The target is an RNase H type-1 domain-containing protein from Novosphingobium.

Target sequence: MAGMRRRLKVFYDGGCHPNPGPMEAAAVVRGKPYFFDDLGTGSNTDAEWHALRCAIELARDLGLRDVEFVGDSLEVTRSANIALANGNATSGQAISLLAILAHYRPGRIRWIKREQNLAGIALEARRDR

Its site includes a helical stretch where hydrophobic L118, I121, A122 and A125 lie among charged K113, R114, E115, E124 and D128. Alongside are strands and loops bearing F11, G31 and basic residues such as R6, K9 and R30. The binder, a 63-residue minibinder, meets this surface mainly with its first and third helices.

Starting binder: QSKEDDEKFYKVMRQLYILVQENGFSKNFRKEFYKLMKEYGLDAKEYEEEFEEMLEAFEDVDQ

The two are predicted to dock like this:
């Protein structure tokens, strides 16, 4: 009964400062931040894709099922859902995502406002330290 | 005008996140939310959906 009310959310966010520049990413699971470093150099969009893939790998490694991955990029969210629905993609970022999904099916990939994205909040809080 | 309020709300959300990291999630979470919203001059009722989403993220009884 309890487990049927809502999906577990995994927040993800990525960015780089400067843009382009060194990428950073985070995921937040049950209020706990996980940071992903050593991602190389790229754009904010590249970092967001890395964050999504890292969040999915984290959820898989934690044994989480029926997970809702939430992020604040409409472009990444839409492109990821199109790739998932089609089972194919032409962009390198979406192809890399599909490779991870061969053995793990997310419950949902959903967009949220920046102000609600705990992963973005976690990244900014880390930078302010 | 609402964009200015959204930026203030983001700061409230960040302060709540930090509070949870430092002290853990507690029953005082809702009390702290109302305190911070008042401090920033925001109407908590205008952000009820956003707050409930955040509250759900920290309430994890099925994991």

All structures and outcomes here come from computation, not from measured binding. Each round makes replacements in the working design, the best binder so far, and is judged against it.

## Round 1: E7Y/R14N/D62L

In the binder's first helix, E7 forms a salt bridge with target R114, while R14 lies against I121 and pairs with E124 and D128. Loop residue D62 has no steady partner. The predicted effect is strongly unfavorable for binding. No reliable pose emerges, perhaps because both helix positions give up complementary charges.

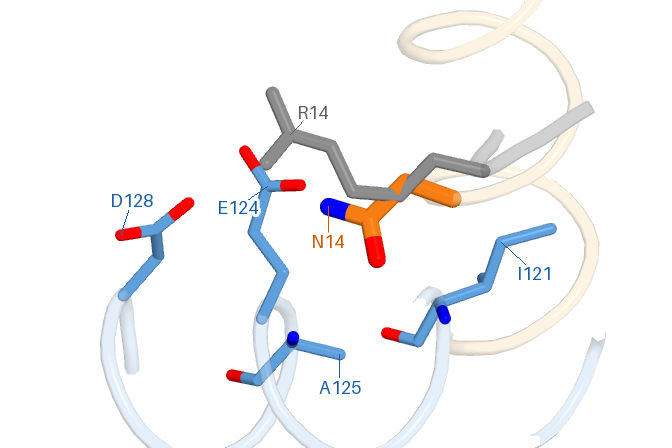
R14N beside target I121, E124, A125 and D128, with the old side chain gray, the new one orange and target residues blue. Dashes in these pictures mark polar contacts in a single prediction; only those that persist from model to model count as bonds in the text.

## Round 2: Q21K/E53K/E56S

Binder Q21 hydrogen-bonds to the backbone of target G31. On the third helix, E53 pairs with target R110 and E56 with K9. With these replacements, the target is expected to find a much looser partner. The binder cannot be placed with confidence; trading acids for added lysines probably suits this basic surface poorly.

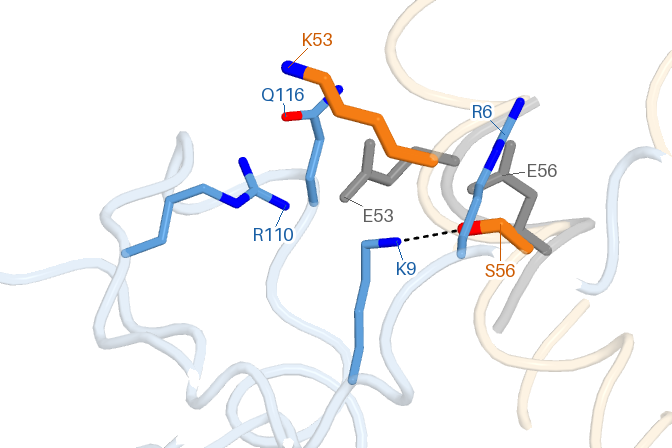
E53K/E56S with target R6, K9, R110 and Q116.

## Round 3: I18V/E50V/E56K

Binder I18 rests on target A125, while E50 and E56 form salt bridges with K113 and K9. The computed verdict is a large loss. The pose is uncertain, but valine cannot pair with K113, and a lysine at 56 would plausibly repel target R6 and K9.

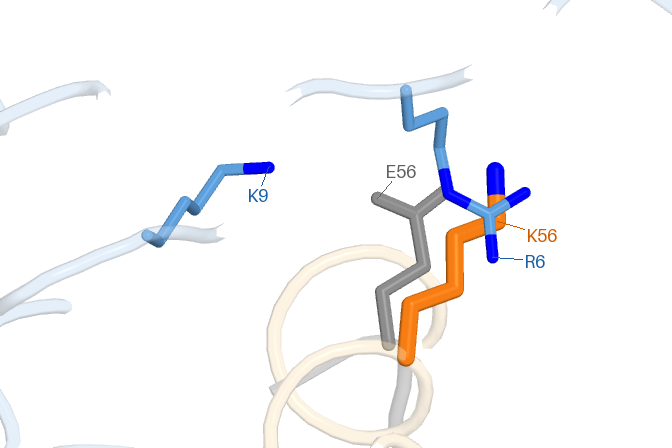
E56K with target R6 and K9.

## Round 4: E53R/D60E

Binder E53 touches target K9 and pairs with R110; D60, in the final loop, lies against L8 and R30. Think of this pair as a predicted downgrade. No dependable pose results. D60E keeps its charge, so suspicion falls on the reversal at 53, though neither is tested alone.

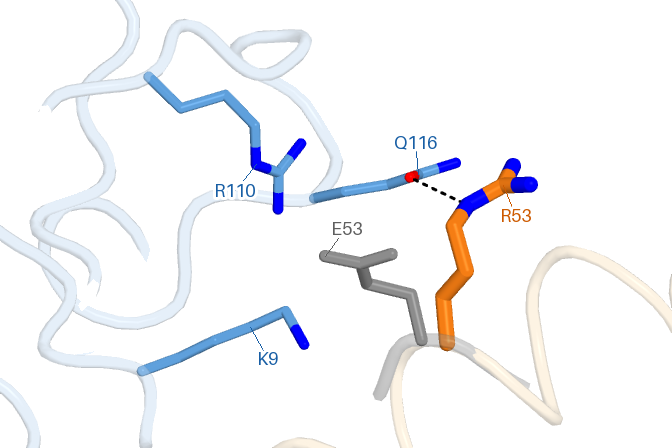
E53R with target K9, R110 and Q116.

## Round 5: R14D/F58Q

Binder R14 bridges target E124 and D128, and F58 in the third helix covers G31 and L118. Adding these replacements is predicted to make binding far weaker. The model settles on no convincing arrangement. Aspartate would face two acids, and glutamine would supply less nonpolar surface, so either could be responsible.

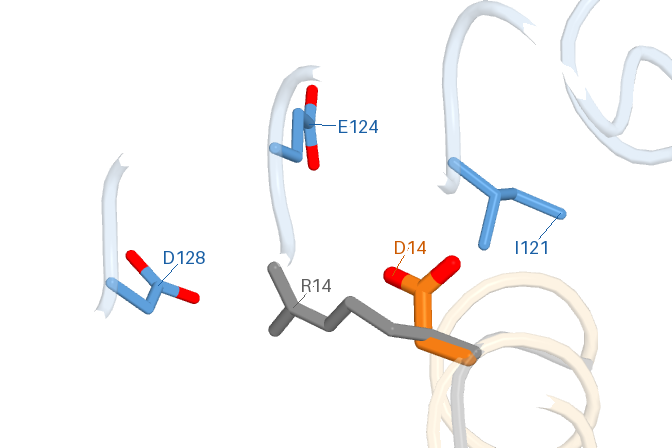
R14D, laid onto the earlier design's pose, with target I121, E124 and D128.

## Round 6: M13A/E50R/E53P

Binder M13 only grazes target E115, Q116 and I121, while E50 and E53 pair with K113 and R110. This binder is a weaker predicted hit than the working design.

Binder R50 gains a backbone hydrogen bond to target Q116 but brings positive charge close to K113. P53 touches K9 without pairing with R110, and the bridge from binder E7 to target R114 also goes. Lost charge pairing probably outweighs the gain, and proline may strain the helix.

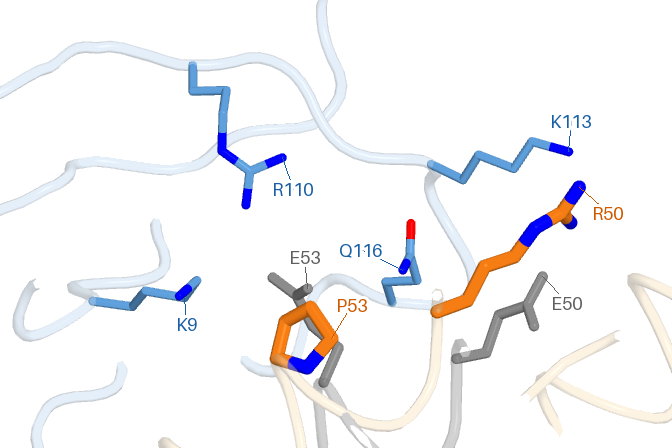
E53P/E50R with target K9, R110, K113 and Q116.

## Round 7: E56K/A57R/E59Q

Binder E56 contacts target R6 and K9, A57 sits against F11, and loop residue E59 has no consistent contact. The modelled effect on binding is highly unfavorable. Without a trustworthy pose, the likely explanations are added positive charge near basic residues and crowding where arginine replaces alanine.

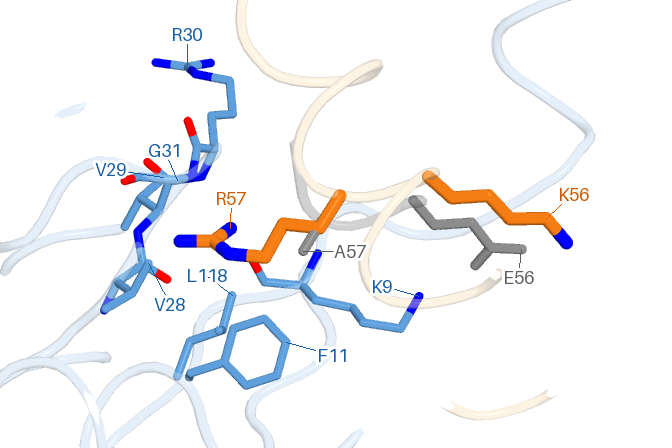
A57R/E56K, laid onto the earlier design's pose, with target K9, F11, V28, V29, R30, G31 and L118.

## Round 8: D6N/Y10F

Binder D6 lies against target E115, a like charge. Y10 contacts E115, I121 and E124, hydrogen-bonding to the last. With these replacements, the target is expected to find a much tighter partner, and this becomes the working design.

N6 keeps its contact without the negative charge, and F10 keeps all three neighbors without the hydrogen bond. Elsewhere, binder E50 gains a backbone hydrogen bond to target Q116, and M54 reaches F11. Relief of repulsion and a more hydrophobic ring beside I121 may both contribute.

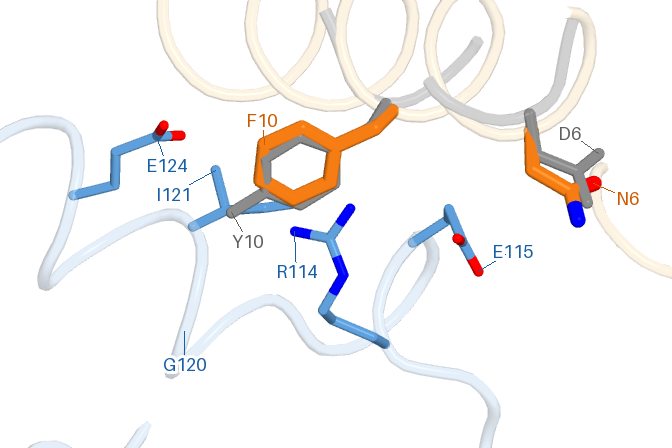
Y10F/D6N with target R114, E115, G120, I121 and E124.

## Round 9: M54F/E59Q

Binder M54 touches target F11, Q116 and L118, and E59 now forms a salt bridge with R6. The computed verdict is a heavy loss. F54 retains only L118, Q59 holds R6 by a hydrogen bond instead, and binder E50 loses its backbone bond to Q116. Reduced packing or lost charge could explain it; this round cannot separate them.

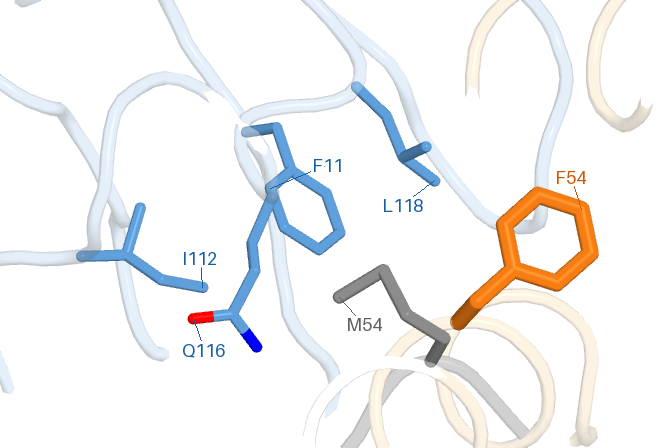
M54F with target F11, I112, Q116 and L118.

## Round 10: E50S/E56W/F58P

Binder E50 engages target K113 and Q116, E56 pairs with R6 and K9, and F58 covers G31 and L118. Think of this set as a severe predicted downgrade. No credible pose is found, plausibly because two acids and a packing ring vanish while proline disturbs the helix end.

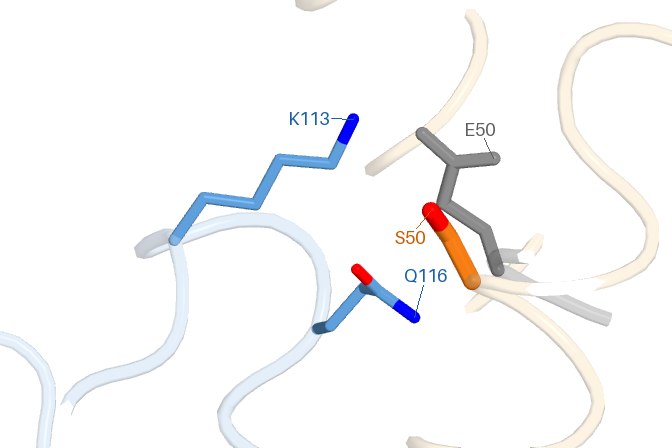
E50S, laid onto the earlier design's pose, with target K113 and Q116.

## Round 11: R14K/M54F

Binder R14 contacts target I121, E124 and D128, while M54 touches F11, Q116 and L118. Adding these replacements is predicted to make binding tighter, and both are carried forward.

K14 keeps the D128 salt bridge and lies along I121, E124 and A125, apparently combining charge pairing with broader packing. F54 again touches only L118, while binder V61 and Q63 gain contacts with target R7 and R65. Since M54F appears in both a gain and a loss, E59Q becomes the likelier liability in round 9.

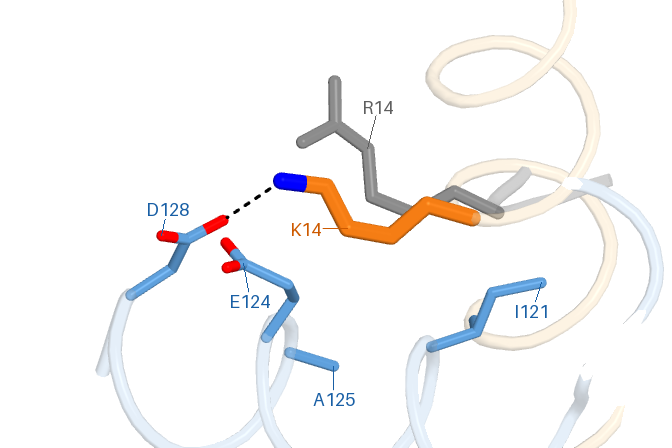
R14K with target I121, E124, A125 and D128.

## Round 12: Y17F/E59Q

In the first helix, binder Y17 rests on target I121, A122 and A125; E59 pairs with R6. This binder is a far weaker predicted hit than the working design.

F17 exchanges A125 for P33, and Q59 lets go of R6. Neighboring binder residues D60, V61 and Q63 lose interactions with target R30, R7 and R65, suggesting that E59 helps hold the final loop in place.

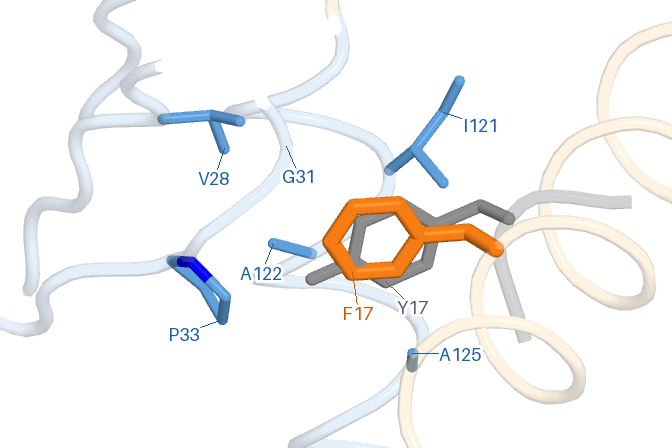
Y17F with target V28, G31, P33, I121, A122 and A125.

## Round 13: Y17F/F25V/E53D

Binder Y17 lies on target I121, A122 and A125, loop residue F25 has no lasting contact, and E53 now hydrogen-bonds to Q116. The predicted effect is favorable for binding, and all three enter the working design.

F17 nestles among target V28, P33, L118, I121 and A122, a nonpolar setting that should suit a ring without a hydroxyl. D53 keeps the charge and the Q116 bond, V25 makes no steady contact, and binder A57 gains a backbone hydrogen bond with target G31. Credit cannot be divided, but the contrast with round 12 again implicates E59Q.

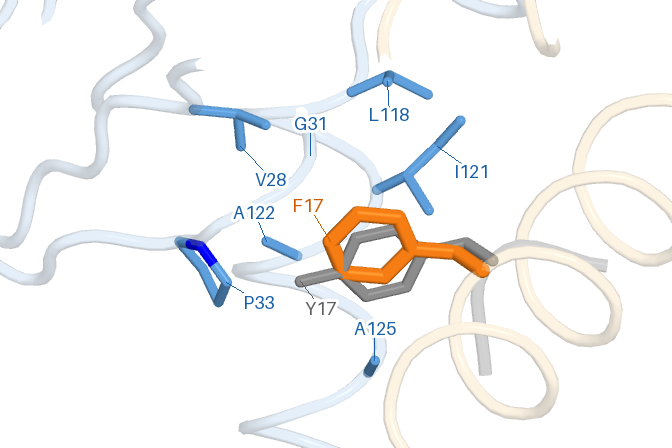
Y17F with target V28, G31, P33, L118, I121, A122 and A125.

## Round 14: Q21M/F58Y/E59S

Binder Q21 hydrogen-bonds to the backbone of target G31, F58 covers G31 and L118, and E59 pairs with R6. The computed verdict is a large loss. The placement is unreliable. Methionine and serine cannot reproduce the hydrogen bond and salt bridge, and the added hydroxyl may fit poorly.

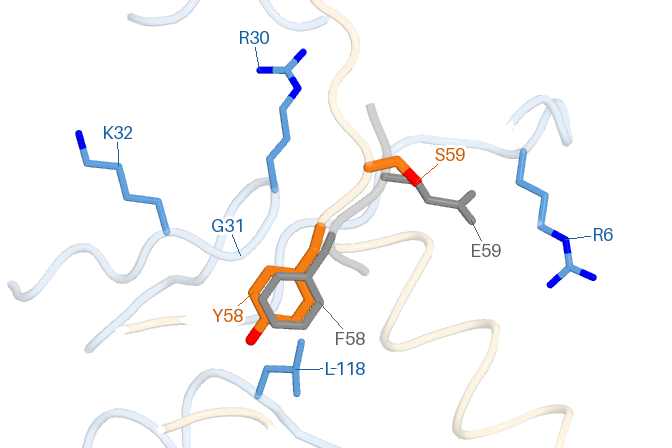
F58Y/E59S with target R6, R30, G31, K32 and L118.

## Round 15: E56R/F58L

Binder E56 makes a backbone hydrogen bond to target R6, and F58 lies on G31 and L118. Think of this pair as a predicted downgrade.

R56 merely rests against R6, while L58 leaves L118 and only brushes G31. Backbone bonds from binder A57 to target G31 and from Q63 to R65 disappear. Leucine seems to fill the space less well, and arginine probably suits the basic surroundings poorly.

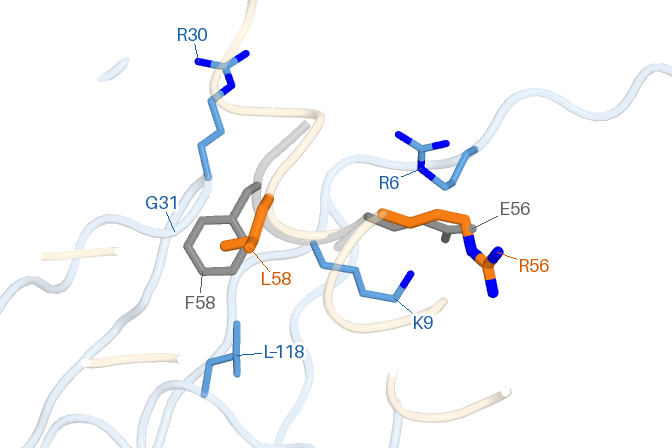
F58L/E56R with target R6, K9, R30, G31 and L118.

## Round 16: F9L/M13I/E59A

Binder F9 touches target E115, M13 skims E115 and I121, and E59 pairs with R6. Think of this set as a steep predicted downgrade.

L9 keeps its contact and I13 packs against I121, but A59 scarcely reaches R6. Binder D60 and Q63 loosen their hold on target R30 and R65, although D62 gains a salt bridge with R5. Losing E59 is the likeliest cause, though it is never replaced alone.

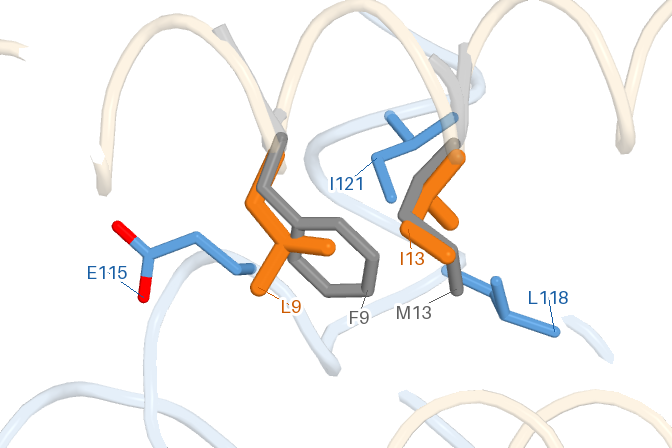
M13I/F9L with target E115, L118 and I121.

## What the target wants

The best design comes from round 13 and carries D6N/Y10F/R14K/Y17F/F25V/E53D/M54F. It has a confidently modelled interface and is predicted to bind far better than the starting binder.

Final binder: QSKEDNEKFFKVMKQLFILVQENGVSKNFRKEFYKLMKEYGLDAKEYEEEFEDFLEAFEDVDQ

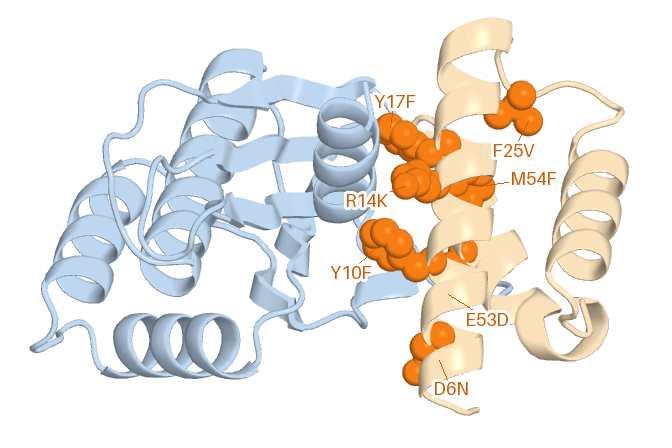
The final complex, with the target pale blue, the binder pale orange and side chains that differ from the start as orange spheres.

On the binder's first helix, the predictions favor neutral N6 beside target E115, phenylalanines at 10 and 17 against I121 and its neighbors, and a positive side chain at 14, here lysine, facing D128. Binder Q21 supplies a hydrogen bond to the target's G31 backbone.

On the third helix and final loop, they favor F58 over target G31 and L118, with F54 accommodated alongside and small A57 against F11. Acids belong at binder positions 50, 53, 56, 59 and 60, notably E50 facing target K113, E59 facing R6 and D60 facing R30.

The changes to avoid are positive charge or proline along this acidic face, loss of the positive charge at 14, and replacement of F58 or E59. Because every round combines replacements, these preferences are inferences from recurring patterns.